Antibody variants against UPF0297 protein SPCG_0205

The target was UPF0297 protein SPCG_0205 from Streptococcus pneumoniae: MGFTEETVRFKLDDSNKKEISETLTDVYASLNDKGYNPINQIVGYVLSGDPAYVPRYNNARNQIRKYERDEIVEELVRYYLKGQGVDL

Starting antibody Fv, with heavy (HC) and light (LC) chains each numbered sequentially: VH: EVQLVESGGGLVKPGGSLRLSCAASGFTFSNHKMHWVRQTPEKRLEWVATISASGAITYFPDSVKGRFTISRDNAKNSLYLQMNSLRAEDTAVYYCARRQVDDKDIPVRGMDVWGQGTTVTVSS VL: DIVMTQTPLSLSVTPGQPASISCKSSQRFKSDFDSNDVNWYLQKPGQSPQLLIYYLSNRYSGVPDRFSGSGSGTDFTLKISRVEAEDVGVYYCMQAVEYPRTFGGGTKVEIK

Predicted complex (target, then binder):
Amino acid sequence: MGFTEETVRFKLDDSNKKEISETLTDVYASLNDKGYNPINQIVGYVLSGDPAYVPRYNNARNQIRKYERDEIVEELVRYYLKGQGVDL
Amino acid sequence: EVQLVESGGGLVKPGGSLRLSCAASGFTFSNHKMHWVRQTPEKRLEWVATISASGAITYFPDSVKGRFTISRDNAKNSLYLQMNSLRAEDTAVYYCARRQVDDKDIPVRGMDVWGQGTTVTVSS
Amino acid sequence: DIVMTQTPLSLSVTPGQPASISCKSSQRFKSDFDSNDVNWYLQKPGQSPQLLIYYLSNRYSGVPDRFSGSGSGTDFTLKISRVEAEDVGVYYCMQAVEYPRTFGGGTKVEIK
Repeated sequence: MGFTEETVRFKLDDSNKKEISETLTDVYASLNDKGYNPINQIVGYVLSGDPAYVPRYNNARNQIRKYERDEIVEELVRYYLKGQGVDL
Repeated sequence: EVQLVESGGGLVKPGGSLRLSCAASGFTFSNHKMHWVRQTPEKRLEWVATISASGAITYFPDSVKGRFTISRDNAKNSLYLQMNSLRAEDTAVYYCARRQVDDKDIPVRGMDVWGQGTTVTVSS
Repeated sequence: DIVMTQTPLSLSVTPGQPASISCKSSQRFKSDFDSNDVNWYLQKPGQSPQLLIYYLSNRYSGVPDRFSGSGSGTDFTLKISRVEAEDVGVYYCMQAVEYPRTFGGGTKVEIK
């Protein structure tokens, strides 16, 4: 038995993939609003792991860190290959 | 009910092999990164493997790299750990654990559901 | 590898009194912003570990508000404001900043 009160949390199917796409889109908008080149900053974060590439504005830094970098990279590769017609 | 159940533990001689299984139920297994964590007789917790939600990306510590293989079958809601070239120091209780997912805007990295564990004893 | 060092190794607490557990990393994380990827687990007698605190200070679902996490740099703390009998067990910190994931050695909490 855990603590005297336990709550099991249920997640929707496919929510992880959807959330990565929404996260990247929101981070892009926040970077753009602050006058950065969003692609450069997202790539800089992905390659270095340094969250300083993404500002705290609109909680963007925590948003980009919500997923591990390997999860972000896998989603990007899968999305690109699907767009090229690869059956995944 | 969210549940993970390990099986496949047992007594094996040094140099032997075992395959552990973990059956998942009560949640969307394919949405979760999964881990194997072992607990030594001295009660130390030691992470031993991670596999991405799709199964495409795996991680291991140096202590087991090259000897252990992690895999998953998302259609069967199952996680596996193939352990080869077993050593006495691999003796432990082996847990499977799922990585959190959450709909809040904060990073999650924790292992929020653990199985009951399966015991592996490596002894001559 | 990042070594997580917990103190004390054991702690005997009168019911209703506070408890504090320290976890120190062997090095600063790659970025000061990564210091929030510290988790705490409780293993009650005869049970599997259970998640208490994630992302430095967030209580997992169902965890009472007497548990709190904090820290910065290399120093991290789990506090129990008023220890209850159900809080007995071994507490572990873990860093989730990088692979390999590494746990502290554990702190056994007992009731006096």

All structures and changes in binding described here were computed, not measured.

Candidate 1. HC S52N, in CDR-H2, ranked about level with the starting design, which remained the incumbent. Serine had only grazed target E74, whereas the longer asparagine hydrogen-bonded to it. The pose shifted, however, and among other changes HC Y59 lost its hydrogen bond to target D70, so gains and losses may have cancelled.

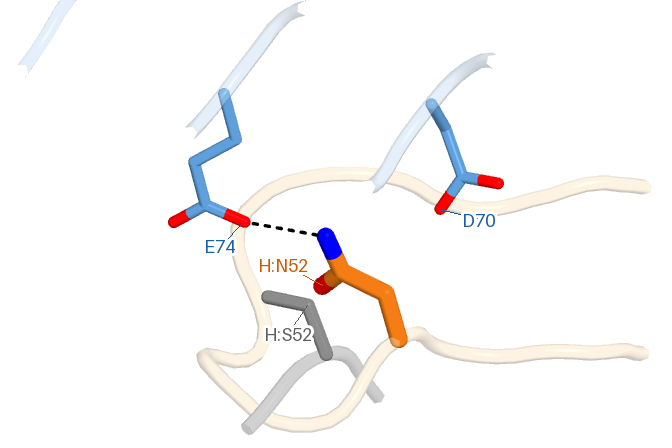
HC S52N, with the old side chain in gray, the new one in orange and target D70 and E74 in blue. In every panel, a dashed line is a polar contact in that particular model; some don't hold up in repeat predictions, and the text doesn't count them.

Candidate 2. HC I57K, in CDR-H2, was a far poorer predicted binder and was dropped. Isoleucine had rested against target D70. Lysine might seem a natural partner for that acid, but the complex could not be modelled with confidence, leaving no reliable contacts to explain the loss.

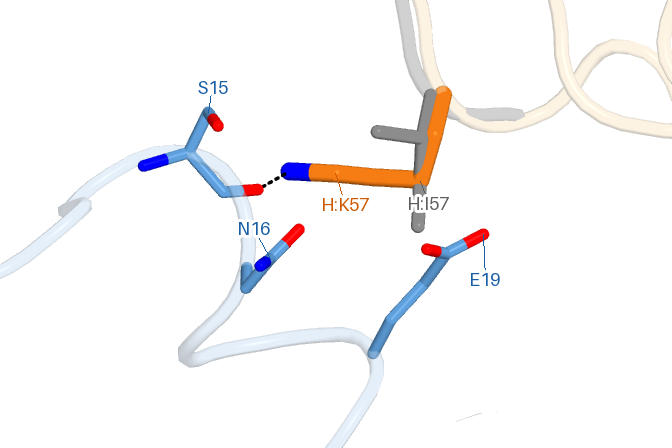
HC I57K with target S15, N16 and E19, the old binder laid onto the new pose.

Candidate 3. HC K33R, in CDR-H1, increased predicted affinity and became the incumbent. Lysine had formed salt bridges with target E68 and D70 but only leaned against E71. Arginine kept those bridges and added one to E71, probably because its broad guanidinium group could span more of this acidic cluster.

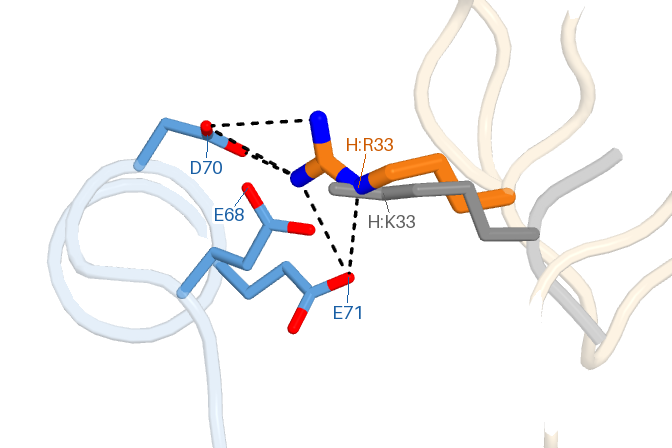
HC K33R beside target E68, D70 and E71.

Candidate 4. LC F33D, in CDR-L1, left predicted affinity about unchanged and was not kept. In the incumbent, phenylalanine only brushed target D50 and P51. Aspartate formed salt bridges with target R56 and R61, lay against R61 and R65, and hydrogen-bonded to R65 through its backbone. These contacts looked favorable and did not explain the lack of gain, though the cost of stripping water from charged groups may have offset them.

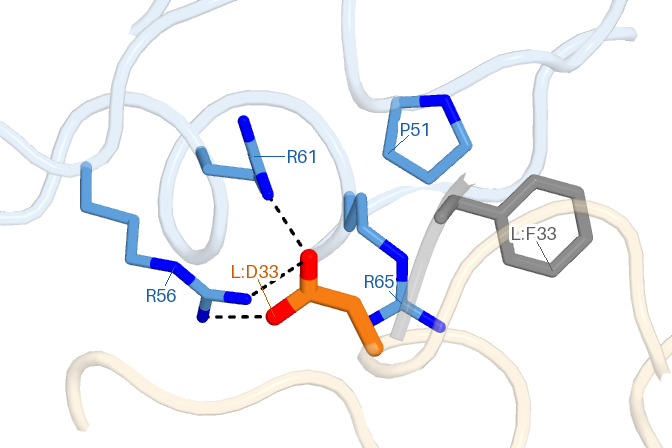
LC F33D with target P51, R56, R61 and R65, the old binder laid onto the new pose.

Candidate 5. HC R33K together with LC F33D ranked lower, and the incumbent stayed. The aspartate again paired with target R56 and R61, but the lysine lacked arginine's bridge to target E71. The pose also moved, costing HC R109 its contacts with target R65 and E68. Since LC F33D alone had been neutral, the return to lysine was the likely cause.

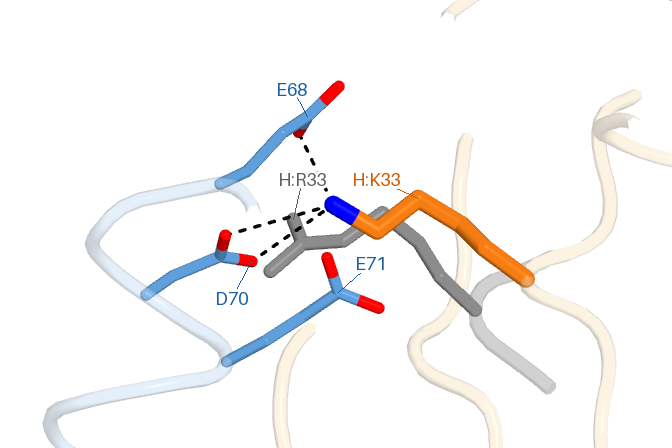
HC R33K beside target E68, D70 and E71.

Candidate 6. LC D37F, in CDR-L1, slightly decreased predicted affinity and was set aside. Aspartate had formed a salt bridge with target R65, while phenylalanine found no lasting contact. In the shifted pose, HC P107 and HC R109 also let go of R65. New HC contacts with target L12, D14 and K17 may have softened the loss.

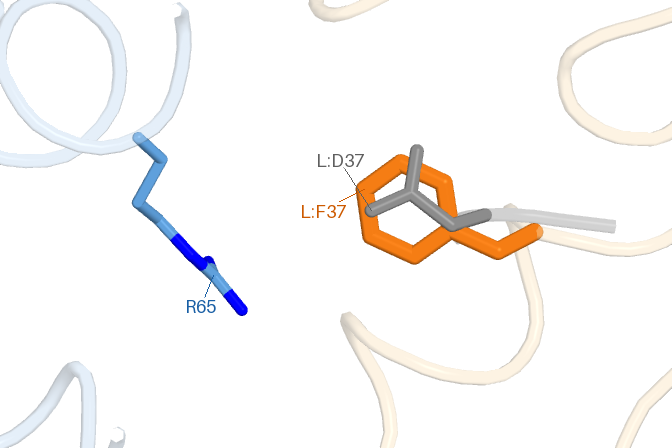
LC D37F with target R65.

Candidate 7. LC F33E was a better predicted binder and took over as the incumbent. In place of phenylalanine's marginal contacts, glutamate bridged to target R56 and R61, lay along R61 and R65, and made a backbone hydrogen bond to R65. Aspartate had made the same contacts in candidate 4 without benefit, so charge alone did not account for the gain. Glutamate's extra methylene may have let it meet the arginines with less strain.

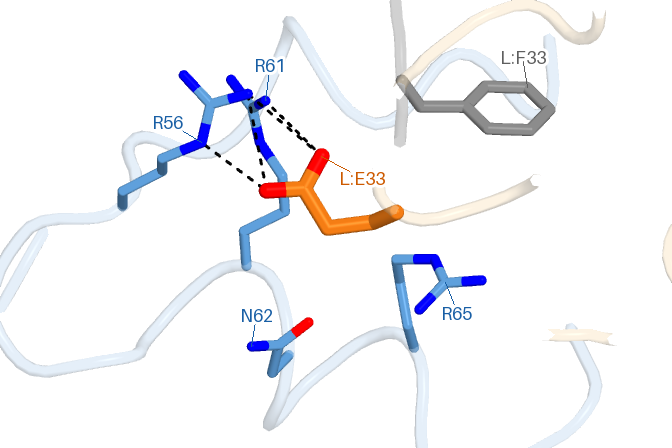
LC F33E with target R56, R61, N62 and R65, the old binder laid onto the new pose.

Candidate 8. HC A56S, in CDR-H2, ranked about the same as the incumbent and was not carried forward. Alanine had scarcely reached target E74, and the serine hydroxyl added a hydrogen bond to it. As in candidate 1, another bond to E74 brought no clear benefit, perhaps because water served that acid about as well.

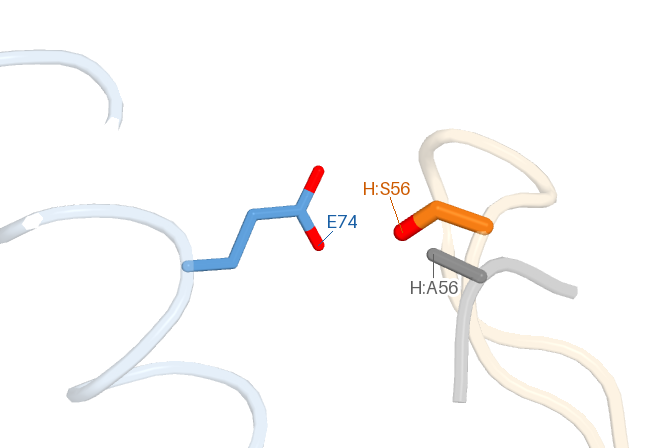
HC A56S beside target E74.

Candidate 9. HC R33K, this time alone, probably decreased predicted affinity, and arginine was retained. In this incumbent, arginine bridged to target D70 and E71, while lysine bridged to E68 and D70 in a shifted pose. Although uncertain, the result agreed with candidates 3 and 5 in suggesting that the bridge to E71 was arginine's advantage.

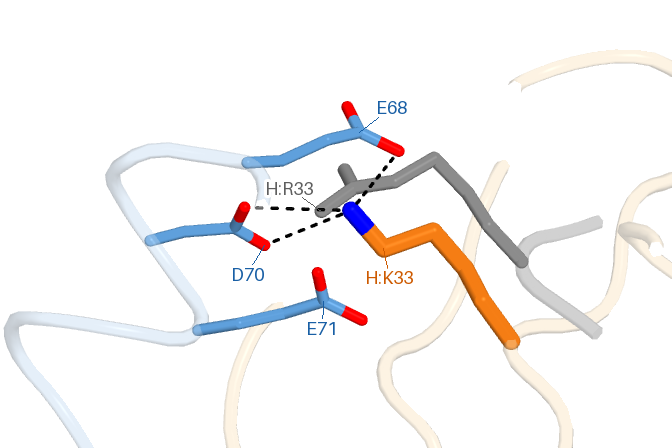
HC R33K with target E68, D70 and E71.

Candidate 10. LC K30F, in CDR-L1, was an about equal predicted binder, so the incumbent stood. Lysine had hydrogen-bonded to the backbone of target S48 and touched D50. Phenylalanine gave up the bond and spread across target G49, D50 and P51, apparently an even trade of a polar contact for broader coverage.

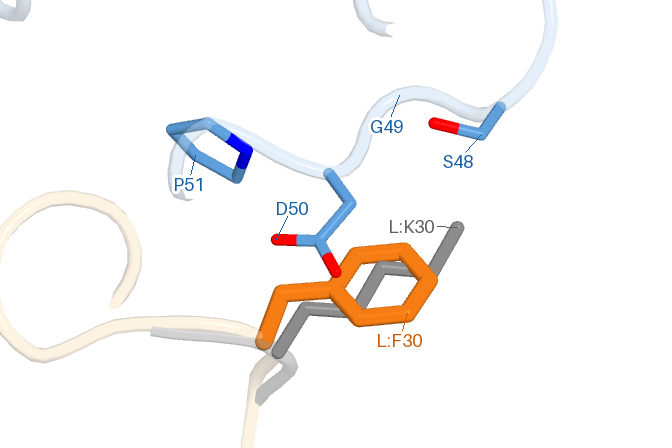
LC K30F with target S48, G49, D50 and P51, the old binder laid onto the new pose.

Candidate 11. LC D37F, now in the presence of LC E33, ranked about level with the incumbent and was not adopted. The salt bridge to target R65 was lost again and the pose shifted, but this time the ring settled against that arginine. Aromatic rings can interact well with arginine, which may explain why the slight penalty of candidate 6 disappeared.

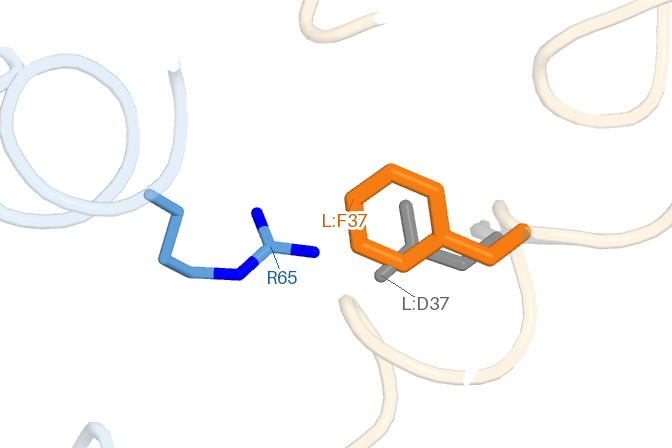
LC D37F beside target R65.

Candidate 12. LC S31Y combined with LC D37F, both in CDR-L1, increased predicted affinity, and both swaps entered the incumbent. Serine had touched only target P51. Tyrosine covered G49, D50 and P51 and hydrogen-bonded to the S48 backbone, uniting the kinds of contact traded in candidate 10. LC F37 lay against target R65, and LC E33 gained a salt bridge to it, although HC contacts with target K66 were lost. Because LC D37F alone had been neutral, the tyrosine probably supplied the gain, but it was never tested without the phenylalanine.

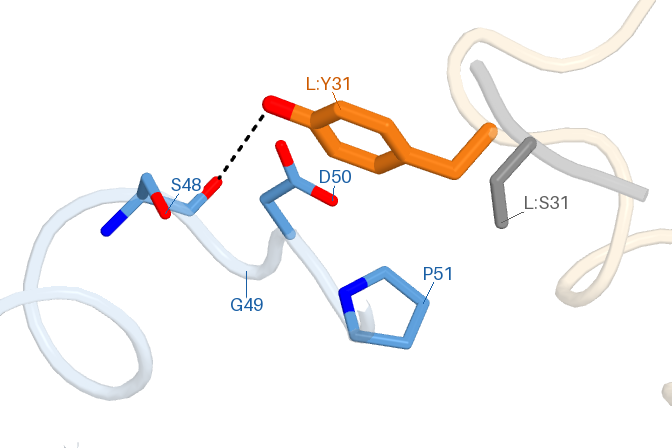
LC S31Y with target S48, G49, D50 and P51, the old binder laid onto the new pose.

Candidate 13. LC Y99N, in CDR-L3, ranked far lower and was discarded. Tyrosine had hydrogen-bonded to target E68, whereas the shorter asparagine held no stable contact. The pose shifted, and HC R33 and HC R99 also lost their salt bridges to E68. This suggested that the tyrosine helped organize the network around that acid.

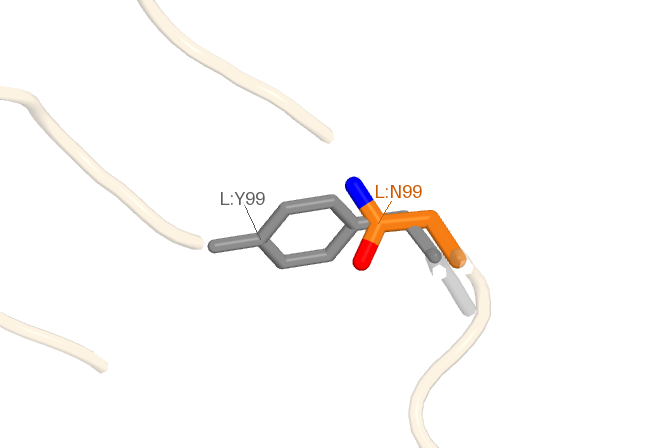
LC Y99N, the old binder laid onto the new pose, with no target residue close enough to be drawn.

Candidate 14. LC E33L was a poorer predicted binder, so glutamate stayed. In a shifted pose, leucine fitted against target P51, R61 and R65 and made a backbone hydrogen bond to R65, but the salt bridges to R56, R61 and R65 were gone. Nonpolar contact seemed an inadequate substitute for glutamate's charge pairing on this basic patch.

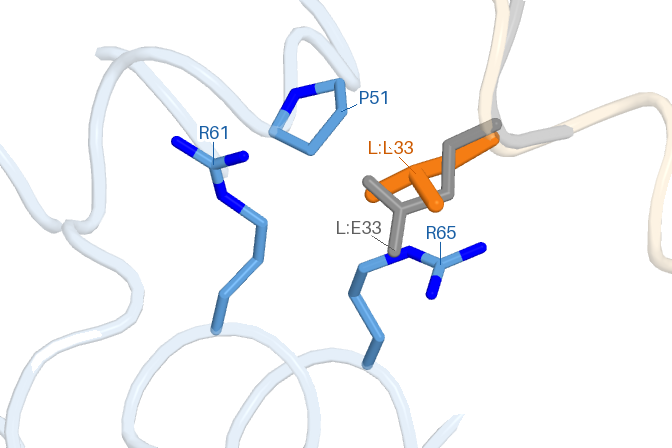
LC E33L with target P51, R61 and R65, the old binder laid onto the new pose.

Candidate 15. HC R98K, in CDR-H3, together with LC E33Y greatly decreased predicted affinity, and neither swap was kept. HC R98 had made no consistent target contact, while LC E33 had bridged to target R56, R61 and R65. No reliable pose emerged for the variant. Losing those bridges was a plausible cause, but the HC swap could also have disturbed its loop, and the effects could not be separated.

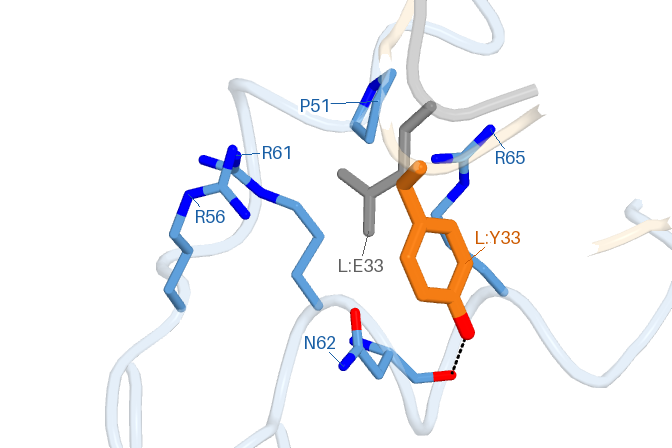
LC E33Y with target P51, R56, R61, N62 and R65.

Candidate 16. HC P107K, in CDR-H3, ranked far lower and left the incumbent in place. Proline had nestled against target N62 and R65. Lysine touched both, hydrogen-bonded to their backbones and reached K66, yet the pose shifted and LC E33 and LC F37 lost their hold on R65. Proline's rigidity may have supported the loop, and a positive charge was probably ill suited to this basic surface.

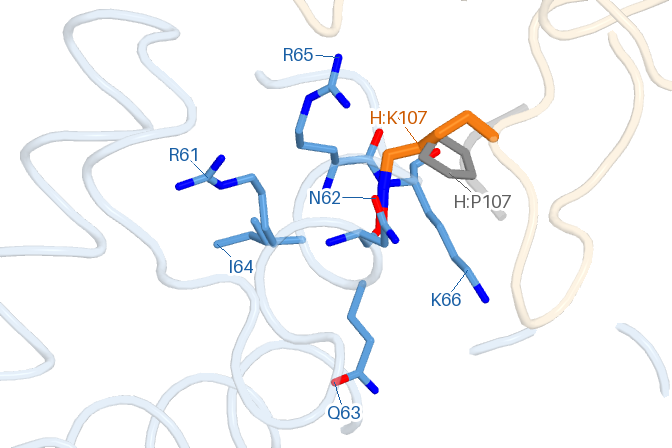
HC P107K with the target stretch from R61 to K66.

The best design overall was candidate 12, which carried HC K33R, LC S31Y, LC F33E and LC D37F. It ranked far higher than the start, and its interface was modelled with confidence.

Final sequence: VH: EVQLVESGGGLVKPGGSLRLSCAASGFTFSNHRMHWVRQTPEKRLEWVATISASGAITYFPDSVKGRFTISRDNAKNSLYLQMNSLRAEDTAVYYCARRQVDDKDIPVRGMDVWGQGTTVTVSS VL: DIVMTQTPLSLSVTPGQPASISCKSSQRFKYDEDSNFVNWYLQKPGQSPQLLIYYLSNRYSGVPDRFSGSGSGTDFTLKISRVEAEDVGVYYCMQAVEYPRTFGGGTKVEIK

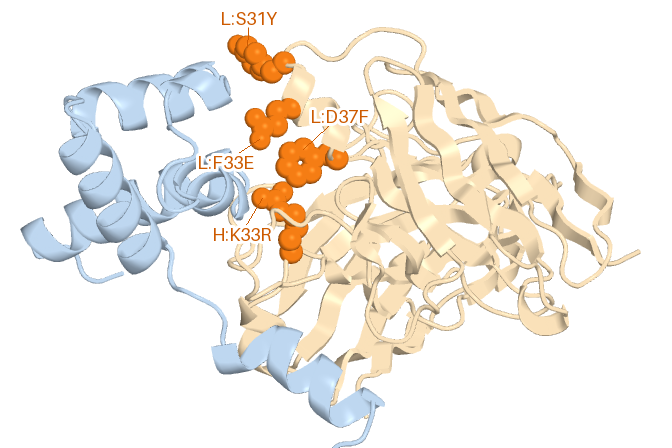
The final complex, with the target in pale blue, the binder in pale orange and the side chains that differ from the start as orange spheres.

The predictions favored a binder that matched two oppositely charged patches on the target. On the acidic patch of E68, D70 and E71, they preferred arginine to lysine at HC 33 and strongly preferred tyrosine to asparagine at LC 99. HC R99 and LC R101 added salt bridges there, though neither was varied. Nearby, HC S54, HC I57 and HC Y59 covered target D70 and E74, with isoleucine much preferred to lysine at HC 57.

On the target's basic patch of R56, R61 and R65, the predictions favored glutamate at LC 33, where the shorter aspartate brought no gain, and proline at HC 107. LC D34 and LC Y55 also held R65, and either aspartate or phenylalanine served at LC 37 once LC E33 was present. Tyrosine at LC 31, alongside LC F37, was favored for covering target S48 to P51.

The predictions argued against lysine at HC 57 or HC 107, shortening LC Y99 to asparagine, and replacing LC E33 with a nonpolar side chain. Extra hydrogen bonds to target E74 made little difference, and added contacts did not compensate when a swap disrupted the networks around target E68 or R65.